# Mutational analysis of a minibinder against a putative pyridoxamine 5'-phosphate oxidase domain

The target is a protein from Gammaproteobacteria that contains a putative pyridoxamine 5'-phosphate oxidase domain. Its binding site spans several strands and the neighboring helices and loops, and presents a mix of polar, charged and hydrophobic side chains.

Target sequence: MECAPGLDKLLSADNLAFIQKGISISVASRDRRLVPSLSRALACVRSEDSTQLRLVLVASQSQDLLRDINAGSAVAVGFTEPSTHRTLQIKGRDARVEPLSNLDREALARSKKAFGHEIGQLGFDDAFNQRFFHAEPHDLVVIAFTPEVVYQQTPGPGAGGVLKPDPSGQAEPGL

Starting binder, 67 residues: MSKEEIIKKLKKFIEENFGDILTDEQIEKLFEFAEEVVRSGKFDEVIKKYAPYLPPGFGLFAYVVNF

Predicted starting complex, target first:
Amino acid sequence: MECAPGLDKLLSADNLAFIQKGISISVASRDRRLVPSLSRALACVRSEDSTQLRLVLVASQSQDLLRDINAGSAVAVGFTEPSTHRTLQIKGRDARVEPLSNLDREALARSKKAFGHEIGQLGFDDAFNQRFFHAEPHDLVVIAFTPEVVYQQTPGPGAGGVLKPDPSGQAEPGL
Amino acid sequence: MSKEEIIKKLKKFIEENFGDILTDEQIEKLFEFAEEVVRSGKFDEVIKKYAPYLPPGFGLFAYVVNF
């Protein structure tokens, strides 16, 4: 396999910021019989080389999902901003389970704060946010994958459409 | 996979991930949402109908049943 293209080939700067800002994240996989498994993630961050997305999950709440990822590597991830219902779906086929790094812990802390502000606008208090993000440190795990396709799933016209990759390519470093 | 199996998987997901976060009434609304979205296949319409009752960003996982 050649070097994986950078995330900016599939995700505009706006969409890349959107998925990392601390919004609602759902994760799915399937077994060999196509029976789905589902869980939620608490945070998303791009890898240091900007080729992969990393999702922080609670392992004890994600056992079926992690089993399926380890067996088949397929993943579908949904990102929804609660206040606007803006939704993107991103799929990949090389998902792997990894332990947390400092990058992931920092992303989790930012996401907890940002999500708390986001849902506070909708009337959810801090106690709700604390419950939403409650996890023992040793119960956290990462799913890392290379995005292959992005769909716009925001309810309304255009839902389910494939988003075109950014034609500007990877000529700009630092993305 | 039958619609009933998908609905059962969604309800399990709802209980496992939100059971300690949401009230019993909120969980029941999520069950109604899951049943209607799967049986009707009209994701956008059902999302709009249930939006006032969904927890933050809840409607997102219904798209993964097309996985």

All structures here are computer models, and each effect on binding is predicted by evaluating the modelled interface rather than measured. Every mutant is compared with the parent, the best design up to that point.

## 1. F13L

F13L ranks worse than the starting design. In the parent, F13 of binder helix 1 rests against target L38 and S39; the mutant cannot be placed reliably. Leucine is still hydrophobic, but may cover this strand less well than a broad aromatic ring.

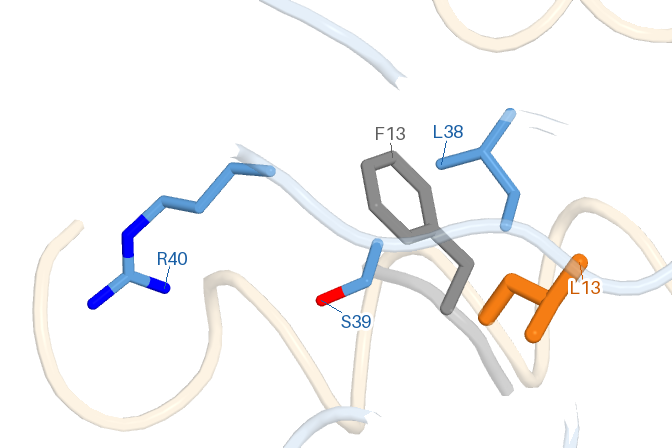
Binder mutation F13L near target L38, S39 and R40, with the old side chain in gray, the new one in orange and target residues in blue. Only one of the repeated predictions is pictured each time, with dashes for its possible hydrogen bonds; only those that persist from model to model count as bonds in the text.

## 2. G57Q

G57Q lowers the predicted affinity. Binder G57 lies in a loop that grazes target S24, T80 and P82, and with glutamine the binding mode becomes uncertain. A side chain may crowd this close approach or restrict the loop's backbone.

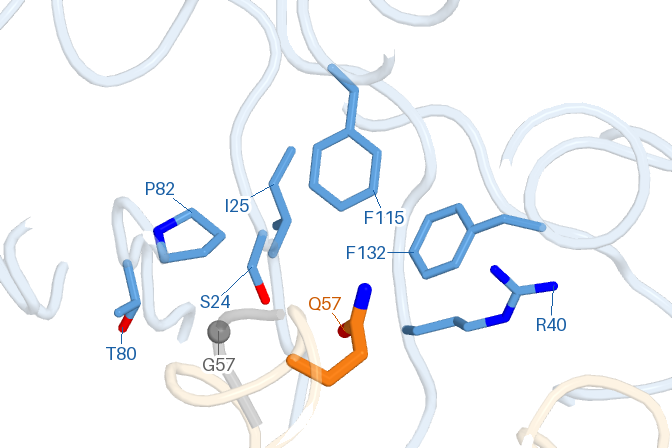
Binder mutation G57Q with target S24, T80 and P82.

## 3. N17E/I21Y

N17E/I21Y ranks far worse. In helix 1 of the parent, N17 hydrogen-bonds to target S39 and R40, while I21 sits against target F128, R131 and F132. The mutant has no dependable pose. Glutamate lacks asparagine's side-chain hydrogen-bond donor and tyrosine is bulkier than isoleucine, so either could be responsible.

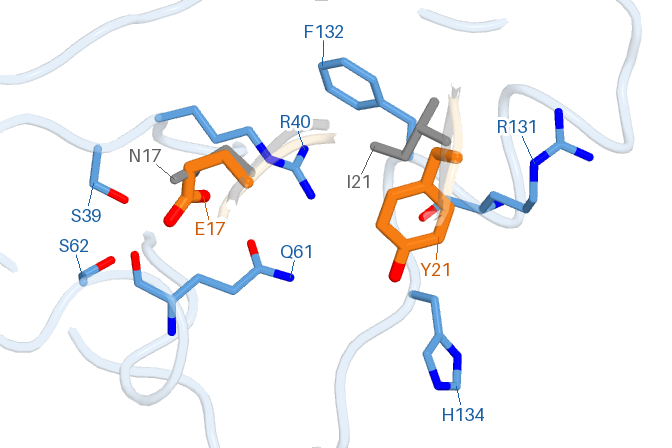
Binder mutations N17E/I21Y, laid onto the parent's pose, with target S39, R40, R131 and F132.

## 4. F61Y/V64L

With F61Y/V64L, predicted affinity increases, and this mutant becomes the parent. Both positions are in binder helix 4, and the pose shifts. F61 only brushed target S26, and Y61 is similarly marginal beside target T87 and Q153. V64 lay against target A28, whereas L64 finds no consistent partner.

Binder L60 also leaves target T80, and binder Y63 leaves target Q153. These contacts do not explain the gain, and neither mutation can be credited alone.

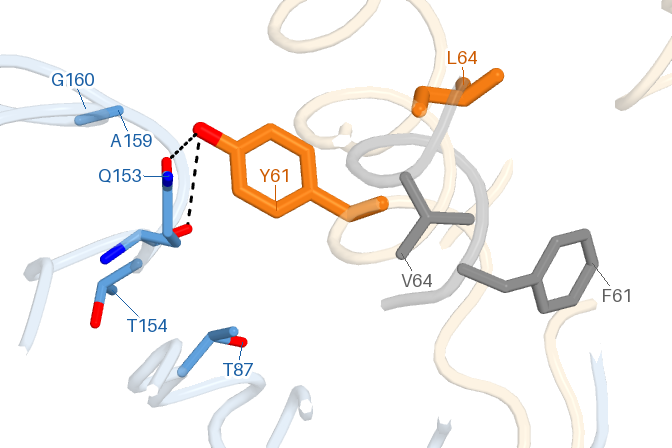
Binder mutations F61Y/V64L, with the old binder laid onto the new pose, near target T87 and Q153.

## 5. N17Y/V65G

Predicted affinity decreases sharply for N17Y/V65G. The binder gives up the amide that bonds to target S39 and the backbone of R40, and its placement is unresolved. V65 has no persistent target contact in the parent, but glycine could destabilize binder helix 4, so both mutations are suspect.

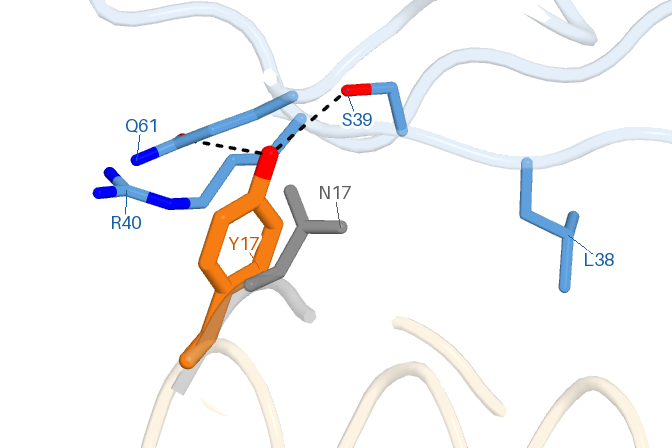
Binder mutation N17Y with target L38, S39, R40 and Q61.

## 6. I21Y/N66F

The I21Y/N66F mutant ranks far below the parent. Binder I21 fits against target F128, R131 and F132, while N66 in helix 4 makes no regular contact. The mutant yields no trustworthy complex. Tyrosine may be too large for position 21, although a contribution from N66F cannot be excluded.

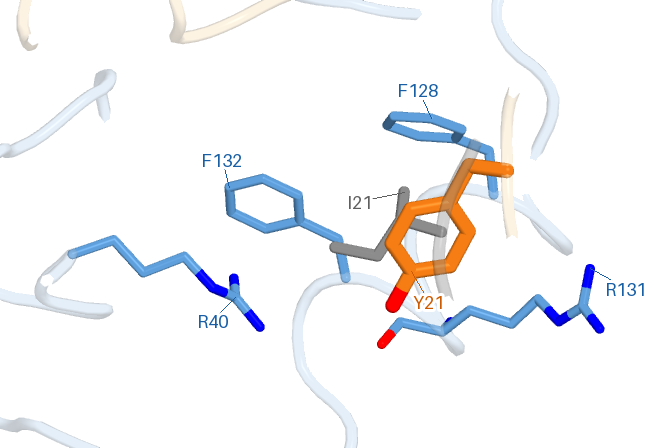
Binder mutation I21Y with target F128, R131 and F132.

## 7. N17E/A51G

N17E/A51G causes a large decrease in predicted affinity. The hydrogen bonds of binder N17 to target S39 and R40 give way to an ill-defined pose, so a negative charge near that arginine appears to be no substitute. Binder A51 has no stable target contact, but glycine there may also loosen helix 3.

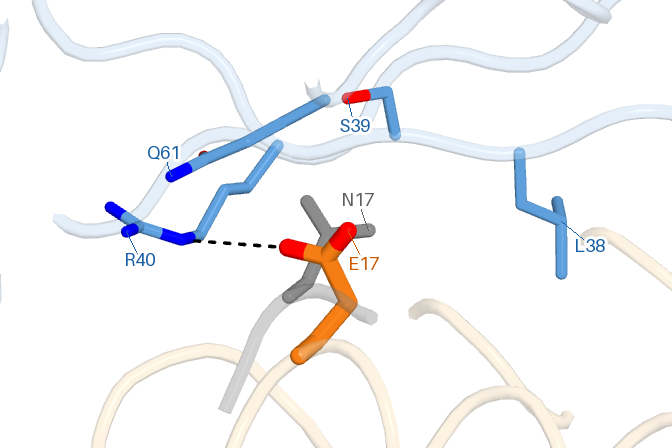
Binder mutation N17E with target S39, R40 and Q61.

## 8. D20Q/D44N

D20Q/D44N ranks much worse. Binder D20 in helix 1 only skims target R131, and D44 in helix 3 has no lasting partner, yet the mutant cannot be positioned with confidence. The contacts offer little explanation. Removing two negative charges might weaken attraction to the site's arginines or disturb the binder's fold.

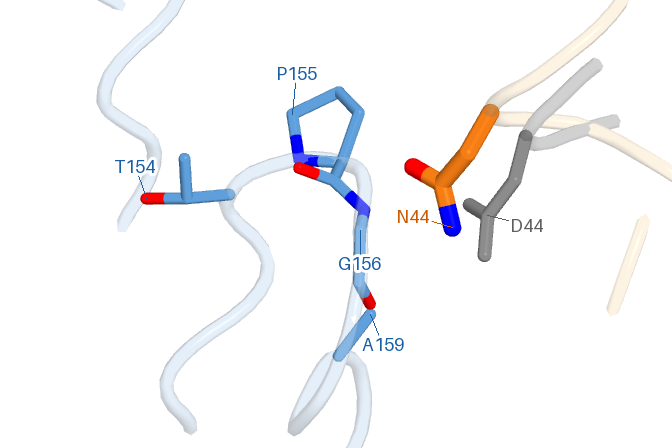
Binder mutation D44N, laid onto the parent's pose, near target T154, P155, G156 and A159.

## 9. K9G/K12E

For K9G/K12E, predicted affinity falls steeply. In helix 1 of the parent, K9 leans on target V35 and K12 forms a salt bridge with target D64. No reliable pose emerges for the mutant. Glycine removes a packing side chain and glutamate puts like charges together, either of which could dislodge the helix.

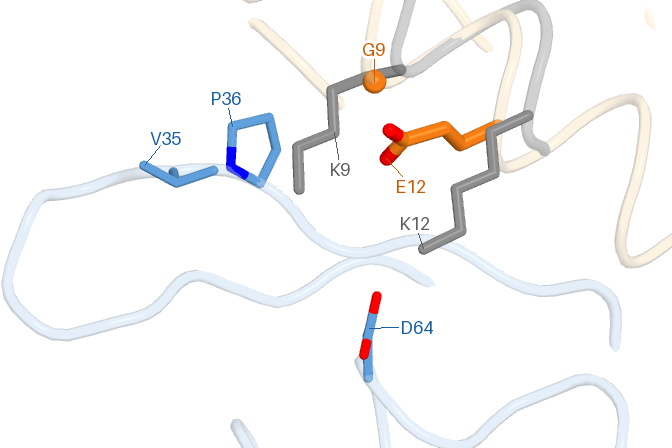
Binder mutations K9G/K12E with target V35, P36 and D64.

## 10. E16R/N17G

E16R/N17G ranks far worse than the parent. Binder E16 had only a glancing contact with target Q61, and R16 forms a salt bridge with target D64, but binder K12 loses its own bridge to that residue. G17 retains just a backbone hydrogen bond to target R40.

The pose shifts, costing binder I21 its backbone bond to target R131 and binder P56 its contact with target F115. The new salt bridge thus appears to be an exchange that cannot offset the other losses.

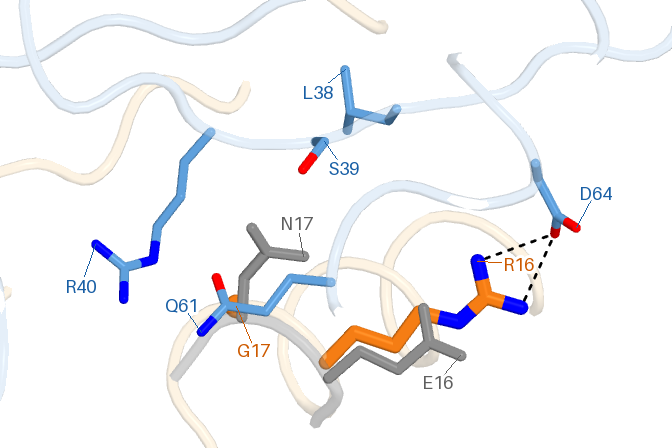
Binder mutations E16R/N17G with target S39, R40, Q61 and D64.

## 11. Y63K

Y63K ranks better and is carried forward. In the parent, Y63 of helix 4 lies on target S26 and A28, whereas K63 has no settled contact. Elsewhere, binder Y61 gains a hydrogen bond to the backbone of target I25 and packs against target R40, and binder V65 reaches target L38.

The benefit is probably indirect: removing the ring may let the rest of helix 4 sit more closely on the target's strands.

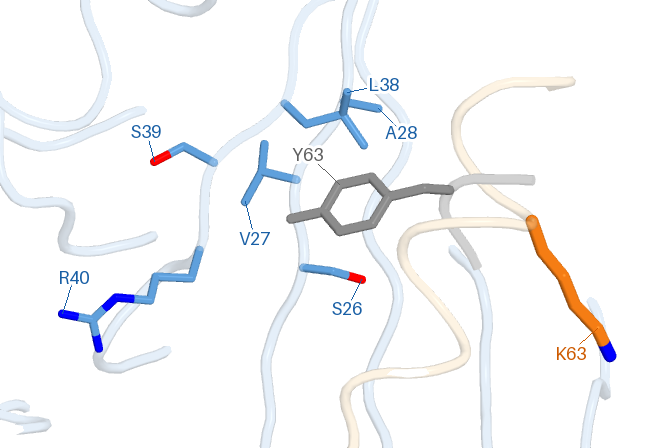
Binder mutation Y63K with target S26, A28, L38 and R40.

## 12. L64R

Predicted affinity decreases with L64R. In the current parent, binder L64 nestles among target S26, A28, A76 and Q89. Arginine keeps A28 and Q89, reaches target L38 and hydrogen-bonds to target Q89 and Q153, but leaves S26 and A76.

Binder F18 gains target F132, while binder V65 loses target L38 and binder F67 loses target K91. The new hydrogen bonds apparently do not repay the disturbed packing.

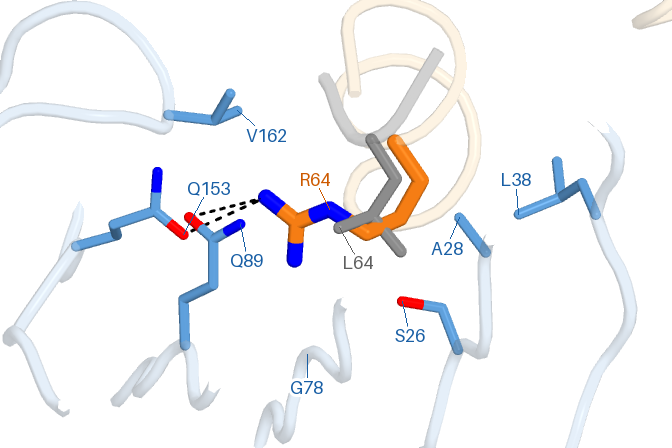
Binder mutation L64R with target S26, A28, L38, Q89 and Q153.

## 13. N17Q

N17Q ranks worse. Binder N17 hydrogen-bonds to target S39 and to the backbone of target R40 and Q61, and its own backbone bonds to R40. Glutamine keeps these partners, but bonds to R40 through its side chain in place of its backbone. The contacts differ little, which suggests that the longer amide fits the same space less precisely.

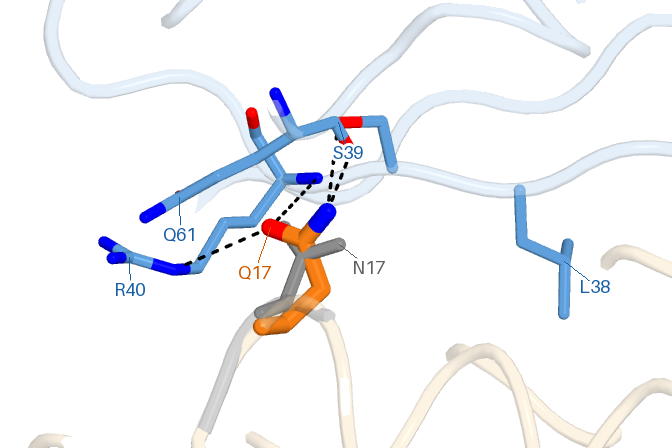
Binder mutation N17Q with target S39, R40 and Q61.

## 14. L60N/Y61H

L60N/Y61H increases predicted affinity and becomes the new parent. In binder helix 4, L60 lay against target G78 and T87, whereas N60 hydrogen-bonds to target T80. H61 preserves the tyrosine's packing on target S26 and R40, though not its bond to the backbone of target I25. Binder E5 also comes to rest on target V35.

Smaller polar side chains plausibly suit this serine- and threonine-lined surface, but the two mutations' contributions cannot be separated.

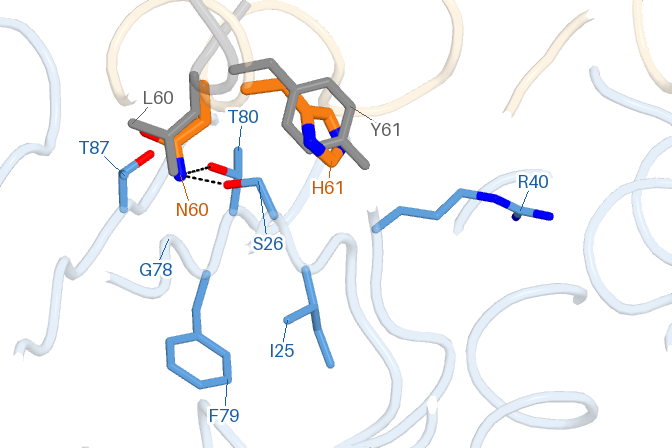
Binder mutations L60N/Y61H with target I25, S26, R40, T80 and T87.

## 15. N17Q

Introduced into the new parent, N17Q decreases predicted affinity. Binder Q17 still bonds to target S39, R40 and the backbone of Q61, but lacks asparagine's bonds with R40 that involve either backbone. Binder H61 gains hydrogen bonds to target S24.

Along binder helix 1, however, E5 leaves target V35, K9 loses a salt bridge with target D64, and F18 leaves target R40. The extra methylene may nudge the helix out of place.

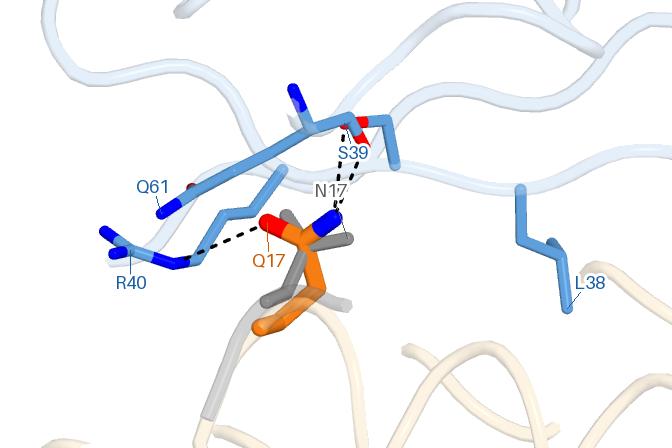
Binder mutation N17Q with target L38, S39, R40 and Q61.

## 16. L22F/G59H

L22F/G59H ranks far worse. Binder L22, in the loop after helix 1, is only loosely in touch with target F128, and F22 packs against it. G59 in helix 4 had no firm partner, while H59 meets target H85. Binder N60 adds a hydrogen bond to target T87.

Meanwhile, binder E5 loses target V35 and binder H61 loses target R40. The added bulk may strain the fit, but the contacts do not clearly account for so large a drop.

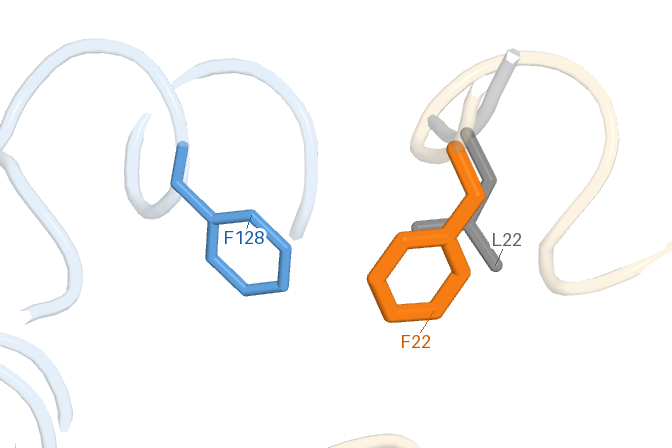
Binder mutation L22F with target F128.

## 17. N17Q/D44T

A large decrease in predicted affinity accompanies N17Q/D44T. Binder Q17 again lacks the backbone-mediated bonds with target R40, and position 44 has no stable target contact before or after. Binder K63 gains a bond to the backbone of target Q153, and binder F67 reaches target V75.

Binder E5 and K9 both leave target V35, and binder F18 leaves target R40. The drop exceeds that for N17Q alone, suggesting that D44 matters indirectly, perhaps through charge or helix stability.

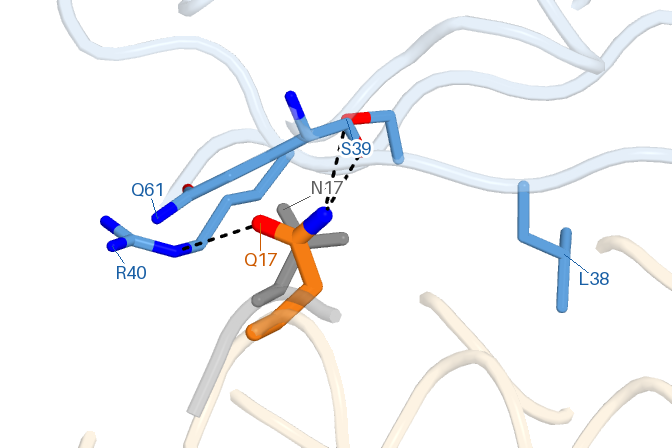
Binder mutation N17Q beside target S39, R40 and Q61.

## Best design and target preferences

The best design is the mutant from section 14, which carries L60N/F61H/Y63K/V64L relative to the start. It ranks far better than the starting design, and its interface is modelled with confidence.

Final sequence: MSKEEIIKKLKKFIEENFGDILTDEQIEKLFEFAEEVVRSGKFDEVIKKYAPYLPPGFGNHAKLVNF

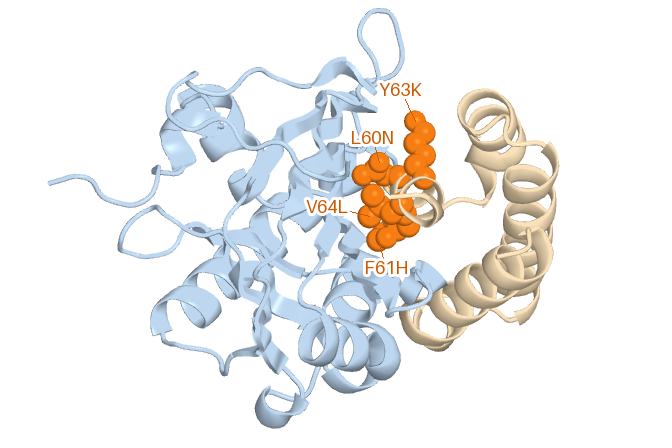
The whole final complex, with the target in pale blue, the binder in pale orange and side chains that differ from the start as orange spheres.

The predictions favor preserving the contact face of binder helix 1. Position 17 prefers asparagine, a short amide that bonds to target S39, R40 and Q61; even glutamine ranks worse. Position 13 prefers phenylalanine to leucine against target L38 and S39. Binder K9 and K12 supply positive charge beside target D64, and binder I21 supplies a branched hydrophobe against target F128 and F132, though these were changed only in double mutants. Binder P56, never mutated, packs among target P82, F115, I119, F124 and F128, and neighboring binder position 57 prefers glycine to glutamine.

In binder helix 4, where all the retained mutations lie, the models favor the polar pair N60 and H61, facing target T80 and target S26 and R40, respectively. They prefer lysine to tyrosine at binder position 63, and leucine to arginine at binder position 64, over target A28 and A76. The binder's terminal F67, also unchanged, extends this packing to target S29, R30 and K91.

The predictions argue against replacing binder N17, putting an acidic residue opposite target D64, or adding bulk and hydrogen bonds at the expense of existing packing. Binder D44 is also best retained, since both mutants that replace it rank far worse despite its lack of regular target contact.